Antibody Fv variants against small nuclear ribonucleoprotein G

Target, eukaryotic small nuclear ribonucleoprotein G: MSQPPELKKFMDKKLSLKLHGGRHVQGILWGFDPFVNLVIDECVEMTTSGQQNNIGMVVIQRNGIIMLEALERV

Starting Fv, with heavy (H:) and light (L:) chains each numbered sequentially: VH: QVQLVQSGAEVKKPGASVKVSCKASGYTLYLDSFHWVRQAPGQGLEWMGRILPSWGIIKYAPRLQDRVTMTRDTSTSTVYMELSSLRSEDTAVYYCARTPQVTSEYWGQGTTVTVSS VL: DVVMTQSPLSLPVTLGQPASISCKSSQSLLFGTNINFLNWFQQRPGQSPRRLIYEASKRASGVPDRFSGSGSGTDFTLKISRVEAEDVGVYYCMQFLHNPYTFGQGTRLEIK

The two are predicted to dock like this:
Amino acid sequence: MSQPPELKKFMDKKLSLKLHGGRHVQGILWGFDPFVNLVIDECVEMTTSGQQNNIGMVVIQRNGIIMLEALERV
Amino acid sequence: QVQLVQSGAEVKKPGASVKVSCKASGYTLYLDSFHWVRQAPGQGLEWMGRILPSWGIIKYAPRLQDRVTMTRDTSTSTVYMELSSLRSEDTAVYYCARTPQVTSEYWGQGTTVTVSS
Amino acid sequence: DVVMTQSPLSLPVTLGQPASISCKSSQSLLFGTNINFLNWFQQRPGQSPRRLIYEASKRASGVPDRFSGSGSGTDFTLKISRVEAEDVGVYYCMQFLHNPYTFGQGTRLEIK
Repeated sequence: MSQPPELKKFMDKKLSLKLHGGRHVQGILWGFDPFVNLVIDECVEMTTSGQQNNIGMVVIQRNGIIMLEALERV
Repeated sequence: QVQLVQSGAEVKKPGASVKVSCKASGYTLYLDSFHWVRQAPGQGLEWMGRILPSWGIIKYAPRLQDRVTMTRDTSTSTVYMELSSLRSEDTAVYYCARTPQVTSEYWGQGTTVTVSS
Repeated sequence: DVVMTQSPLSLPVTLGQPASISCKSSQSLLFGTNINFLNWFQQRPGQSPRRLIYEASKRASGVPDRFSGSGSGTDFTLKISRVEAEDVGVYYCMQFLHNPYTFGQGTRLEIK
């Protein structure tokens, strides 16, 4: 099984992710693997000043995610 | 400097296929991203799709998804675009573009594909 | 598909004078509070496109500071403060928030 069914509904959707260490990012789900590592495109990180920085394409590991939320209808 | 070198010009008949290559110089990054964009003579730019070679993740423009296939060979830092069932309307310059990070974007020299009977 | 509409399509400009190109998107390109997923490209005659501006307002590396981008949401502008001979070419806006990515029709800048 290459992709968990629950994550398929989030493909191409804008997501908000709360990460360990108090970090928050938003981006577009491009893909994932069986271990729930996420490829996030146009990943935008919120700084403590409220500034948003686009850090591009990133991989976010399952164990680094506290919460995942769709920012648009799935 | 990073360069993208594309394969040479092609002349094809309607109904044939064409496969264009795009080779990146230097290292490819784990999350490197390549786009294919075409430009018909005297016309604007049309995005065809995007590939992340290390992950094998591909997104096609919906209008072309039935005829376009994108592949890669990560050992040679090369991506490929194949367009099948060619029509005269597919006559264009085909560009690859590489975006290894937000601040960087590189374009190949373009590959002219001419489809004529 | 998101339609990107540029105006004017043809822009004759006197050397040394300012130029302004409008780009309107059929859908908002704003993500979060302040990031717009809009690029501007320059294509000189006989050359591949070159990115000038990313995220609506940020200049790409090596792009002269006479180029600036502004706008948010659906309305965007590229400005050249003083046009030089090397600026001749076609300028495209492109959105990259919505699949498929789409370009404007292009604006041909010419020295008159």

All structures and outcomes here are computed rather than measured, with each effect judged at a predicted binding interface.

1. This candidate combines H:R50D in CDR-H2 with L:G32N in CDR-L1. The template, meaning the best design so far, is the starting Fv, which cannot be placed reliably on the target, so neither old residue has assignable contacts. The pair is predicted to be deleterious. Its placement is also uncertain, and the charge reversal cannot be separated from the loss of glycine.

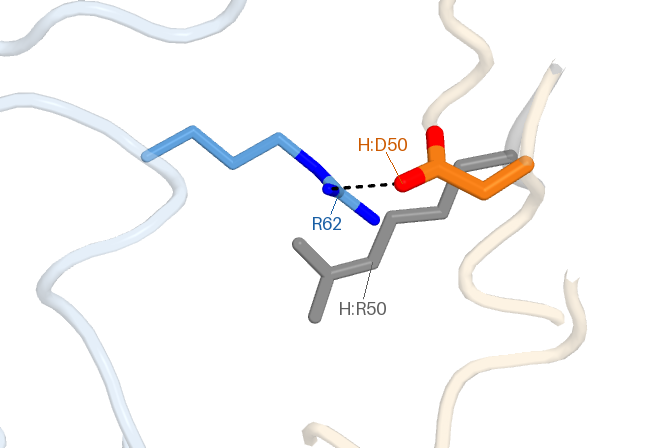
H:R50D near target Arg62, with the old binder laid onto the new pose, the old side chain gray, the new one orange and the target blue. These views use one predicted model apiece and draw its polar contacts as dashes; only those that persist from model to model count as bonds in the text.

2. L:F37E in CDR-L1 accompanies L:Y101F in CDR-L3, neither site having known partners in the template. The calculation disfavors the candidate. One replacement trades a ring for an acid and the other removes a hydroxyl, but no dependable model shows which matters.

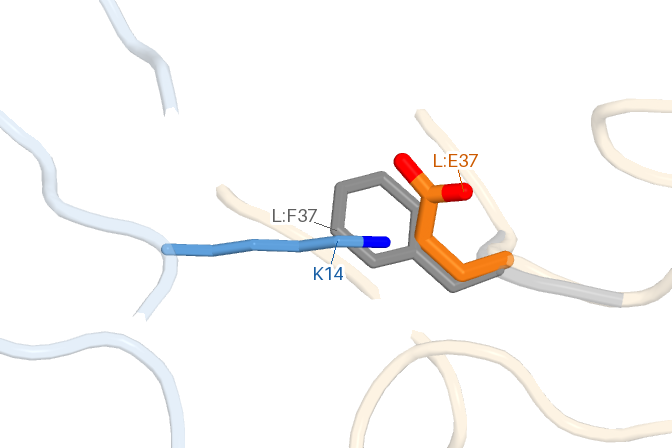
L:F37E near target Lys14, with the old binder superimposed on the new pose.

3. H:K59N puts a short, neutral amide in place of a CDR-H2 lysine whose contacts are undefined. The candidate is predicted to bind more weakly. Losing reach or positive charge may be responsible, though the pose remains too uncertain to tell.

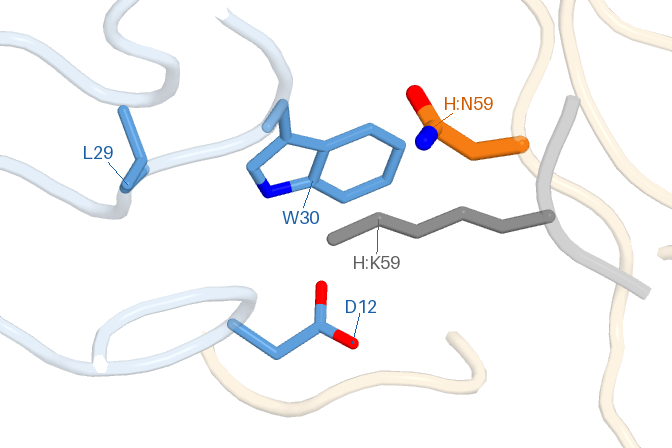
H:K59N with target Asp12, Leu29 and Trp30.

4. H:R50Y exchanges the CDR-H2 arginine, still without assignable partners, for an aromatic residue. The replacement is predicted to be deleterious. No reliable contacts explain this, although both candidates that remove the arginine are disfavored, suggesting that its charge or shape is useful.

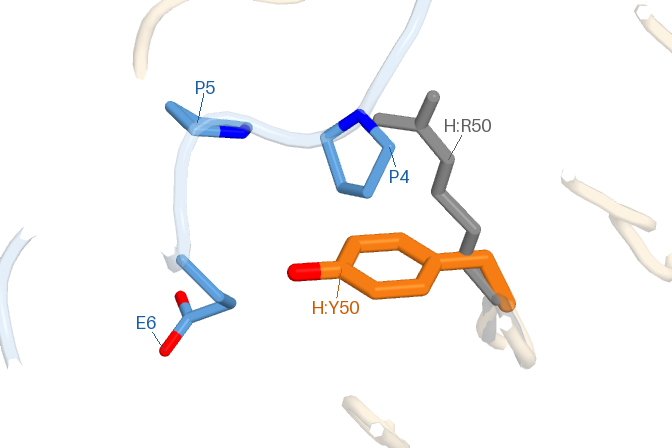
H:R50Y near target Pro4, Pro5 and Glu6, with the old binder superimposed on the new pose.

5. H:I57L moves the branch point of a hydrophobic CDR-H2 side chain that has no defined contacts. The candidate is predicted to bind more tightly and becomes the template. The Fv now takes a credible pose, with H:Leu57 against the target strand residues Trp30, Gly31 and Val39. Since leucine and isoleucine are isomers, the gain probably comes from shape.

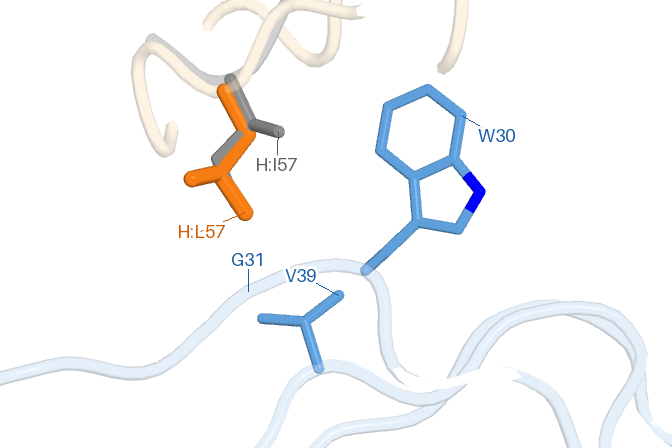
H:I57L with target Trp30, Gly31 and Val39.

6. L:G32T and L:F37L both alter CDR-L1, where L:Gly32 grazes target Gln26 and Gln52 and L:Phe37 rests against target Glu42. The calculation strongly favors the pair, and both are carried forward. L:Thr32 meets target Val44 and hydrogen-bonds to Gln52, as suits a side chain with a methyl and a hydroxyl, while L:Leu37 keeps the Glu42 contact. Nearby, L:Phe31 leaves target Gln26 for Ile28 and Glu42 and gains a backbone hydrogen bond with Lys14. L:Thr33 loses a backbone hydrogen bond with target Gln52, and L:Leu97 parts from target Lys14. The loop seems to settle into a better fit, for which neither replacement can be credited alone.

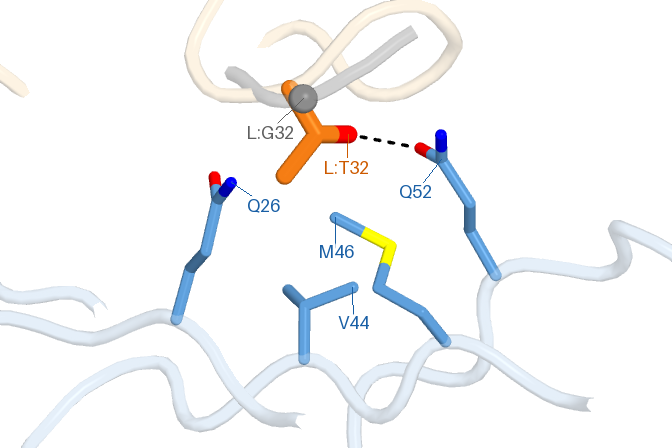
L:G32T with target Gln26, Val44, Met46 and Gln52.

7. H:W55T is paired with L:T32N. In the template, H:Trp55 of CDR-H2 covers target Phe32, Asp33, Val39 and Val59, while L:Thr32 engages target Val44 and Gln52. Much weaker binding is predicted. H:Thr55 makes no lasting contact, L:Asn32 keeps the hydrogen bond but loses Val44, and L:Asn34 loses its backbone hydrogen bond with target Gln52. Reduced nonpolar packing at either site, or both, is the likely cost.

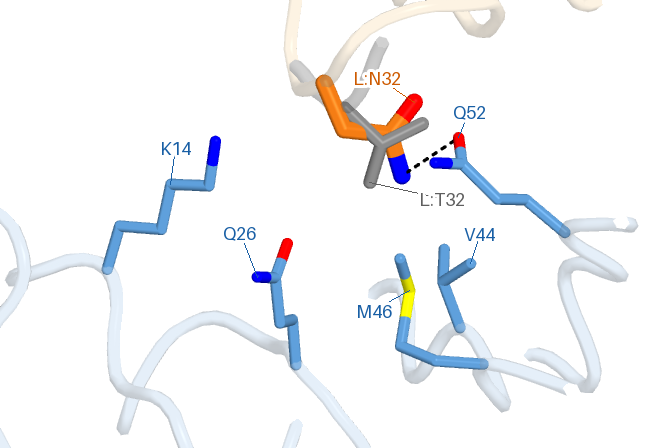
L:T32N with target Lys14, Gln26, Val44 and Gln52.

8. L:N34G removes the side chain of a CDR-L1 residue that lies against target Gln52 and shares a backbone hydrogen bond with it. The replacement is predicted to be strongly deleterious. The Fv can no longer be placed reliably, perhaps because glycine makes the loop too flexible to hold its shape.

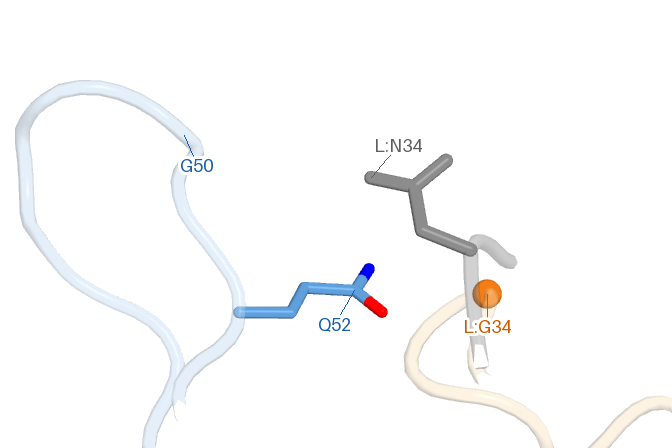
L:N34G near target Gly50 and Gln52, with the variant laid onto the template's pose.

9. L:L37Y introduces a phenol ring where leucine touches Glu42, in a target loop. The candidate is predicted to bind far more weakly. L:Tyr37 keeps that contact and hydrogen-bonds to target Lys14, while L:Thr32 gains contacts with target Gln26 and Leu71, and L:Thr33 with Gln52. However, L:Phe31 loses its backbone hydrogen bond with target Lys14 and its packing against Ile28 and Glu42. The larger ring probably displaces L:Phe31, at a cost the added contacts do not repay.

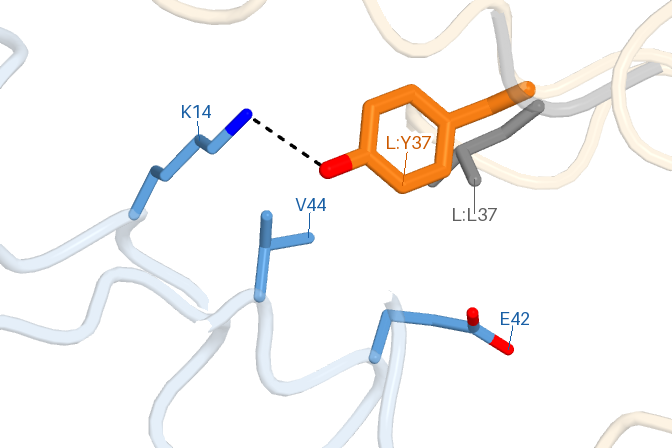
L:L37Y with target Lys14, Glu42 and Val44.

10. L:F31K puts a flexible cation in place of the CDR-L1 phenylalanine, which sits among target Lys14, Gly27, Ile28, Glu42 and Val44. It is heavily disfavored by the calculation. No trustworthy pose remains. Lysine presumably cannot reproduce the ring's broad packing, and it may also be repelled by target Lys14.

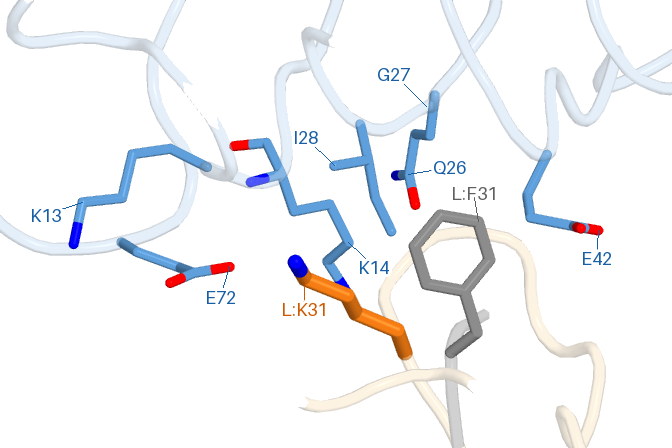
L:F31K near target Lys14, Gly27, Ile28 and Glu42, with the variant laid onto the template's pose.

11. H:Y30L changes a CDR-H1 tyrosine that only brushes target Val59. The predicted effect is neutral, and the template stands. H:Leu30 has no persistent partner, suggesting that this position at the edge of the interface has little to lose.

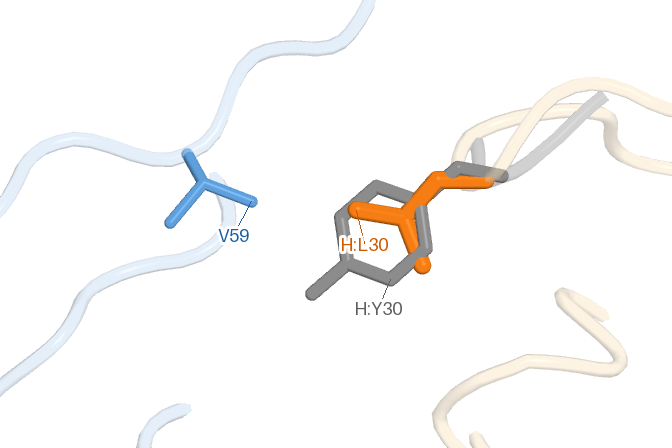
H:Y30L with target Val59.

12. H:L31I and H:W55Y are made together. H:Leu31 in CDR-H1 lies against target Val58 and Val59, and H:Trp55 spans target Phe32, Asp33, Val39 and Val59. The candidate is predicted to bind more weakly. H:Ile31 merely skims target Met57 and Val59, and H:Tyr55 retains only the valines, although H:Val102 gains contact with target Ile55. Both altered sites lose packing, so either could contribute.

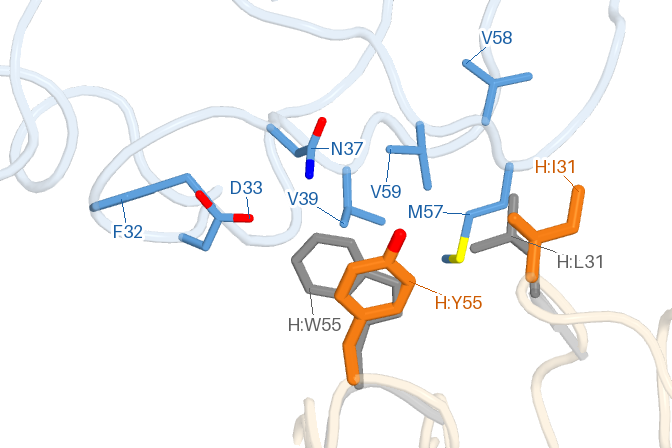
H:W55Y and H:L31I with target Phe32, Asp33, Val39, Met57, Val58 and Val59.

13. L:N34S shortens the asparagine that meets target Gln52 through packing and a backbone hydrogen bond. The calculation has no clear preference, so the template keeps asparagine. L:Ser34 preserves the backbone bond and trades the packing for a further hydrogen bond to Gln52. Set beside the glycine result, this suggests that supporting the loop's conformation matters more than the amide itself.

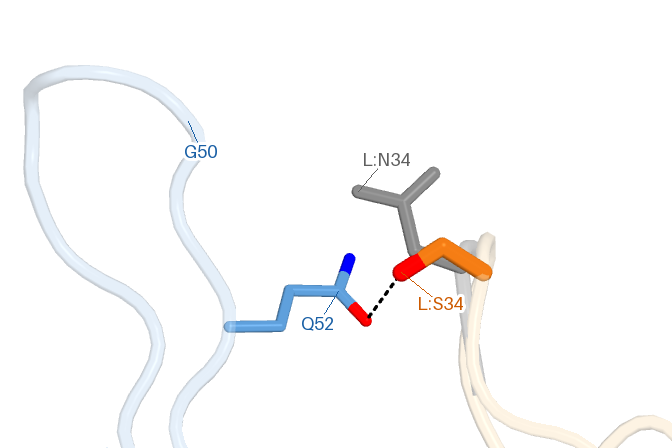
L:N34S with target Gly50 and Gln52.

14. H:S33T adds a methyl group to a CDR-H1 serine that has no consistent contact with the target. The replacement is predicted to be beneficial and joins the template. H:Thr33 reaches target Trp30, probably filling a small gap beside the indole while retaining a hydroxyl.

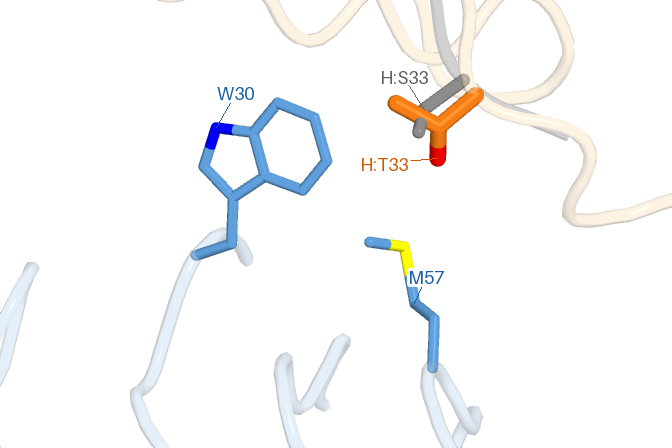
H:S33T with target Trp30 and Met57.

15. H:K59Q and L:L37A replace a lysine that forms a salt bridge with target Asp12 and a leucine that touches target Glu42. Predicted binding is about the same, and neither is carried forward. H:Gln59 only grazes target Trp30, and L:Ala37 has no regular partner. The lost contacts do not explain the result: they may be dispensable, or the replacements may offset each other.

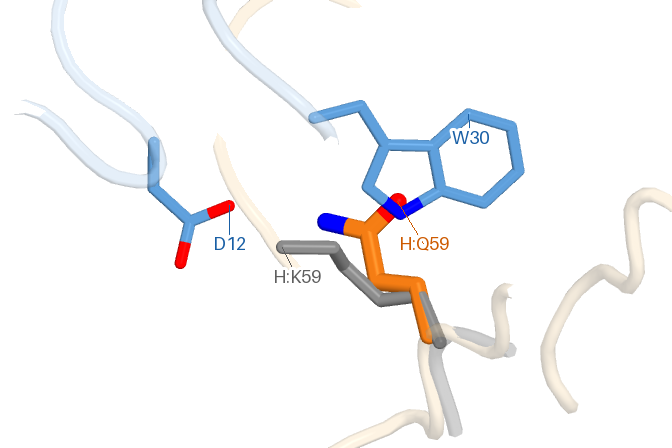
H:K59Q with target Asp12 and Trp30.

16. H:Y30H places a smaller, polar ring where tyrosine lightly touches target Val59. It is predicted to be neutral, and tyrosine stays. Like leucine at this site, H:His30 does not engage the target steadily, which again suggests a peripheral position.

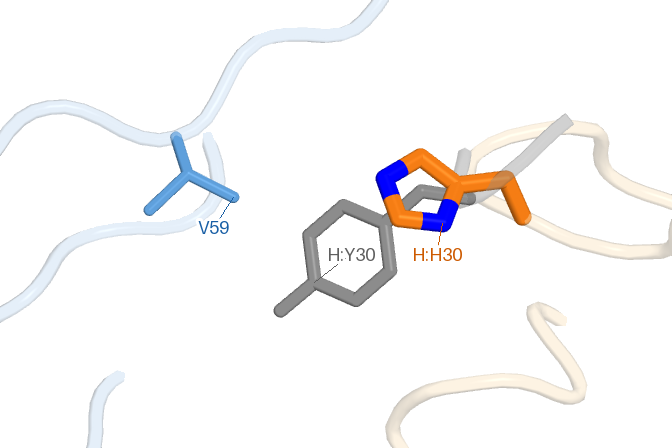
H:Y30H with target Val59.

17. H:W55Y alone replaces the indole, which in this template contacts target Phe32, Asp33, Asn37, Val39 and Val59. The calculation disfavors it, and tryptophan is retained. H:Tyr55 reaches only the valines, and L:Glu55 loses its packing against target Asn54. Tyrosine appears too small to span this patch, which also fits threonine's loss of contact in candidate 7.

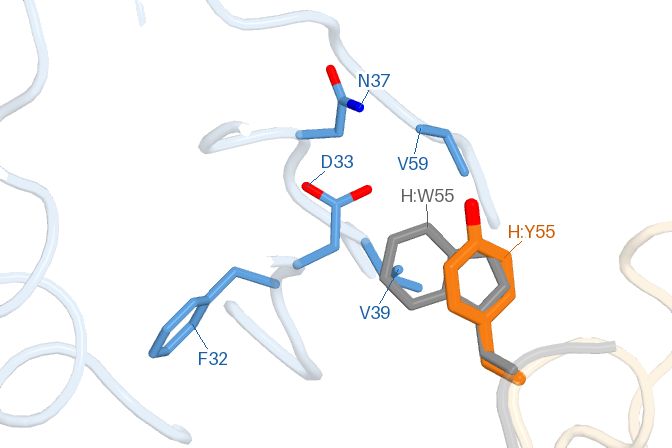
H:W55Y with target Phe32, Asp33, Asn37, Val39 and Val59.

The best design of the series is candidate 14, which carries H:S33T, H:I57L, L:G32T and L:F37L. It is predicted to bind much more tightly than the starting Fv, and its interface is modelled with moderate confidence.

Its sequence: VH: QVQLVQSGAEVKKPGASVKVSCKASGYTLYLDTFHWVRQAPGQGLEWMGRILPSWGLIKYAPRLQDRVTMTRDTSTSTVYMELSSLRSEDTAVYYCARTPQVTSEYWGQGTTVTVSS VL: DVVMTQSPLSLPVTLGQPASISCKSSQSLLFTTNINLLNWFQQRPGQSPRRLIYEASKRASGVPDRFSGSGSGTDFTLKISRVEAEDVGVYYCMQFLHNPYTFGQGTRLEIK

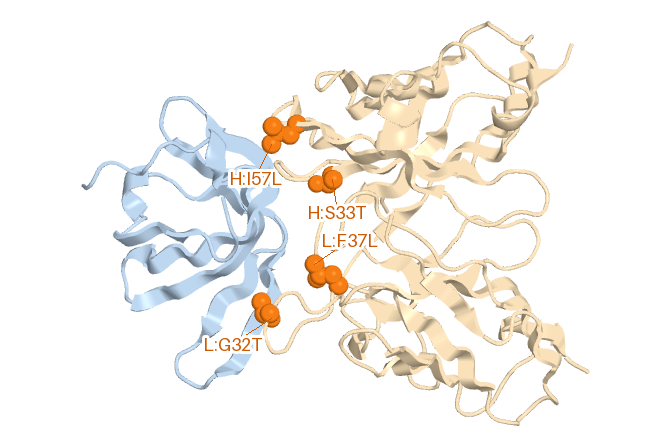
The whole final complex, with the target pale blue, the binder pale orange and side chains that differ from the start as orange spheres.

The predictions favor a binder that covers the target's strands with closely fitted, largely nonpolar side chains. On the heavy chain, that means a broad indole at H:Trp55, with H:Leu57 and H:Thr33 joining H:Leu52 around target Trp30, and H:Leu31 against target Met57, Val58 and Val59. H:Arg50 also lies against target Trp30 and forms a salt bridge with Asp41, which may explain why replacing it is disfavored. The case for H:Lys59 opposite target Asp12 is less firm, since asparagine is disfavored but glutamine is tolerated in a later pair.

On the light chain, the predictions favor an aromatic L:Phe31 between target Lys14, Ile28 and Glu42, and asparagine or serine at L:34 beside target Gln52. Threonine at L:32 and leucine at L:37 are favored in combination. The calculations argue against lysine at L:31, glycine at L:34, tyrosine at L:37 and smaller residues at H:55, while H:30 accepts either replacement tried. Added hydrogen bonds are not expected to help if they pull L:Phe31 out of place.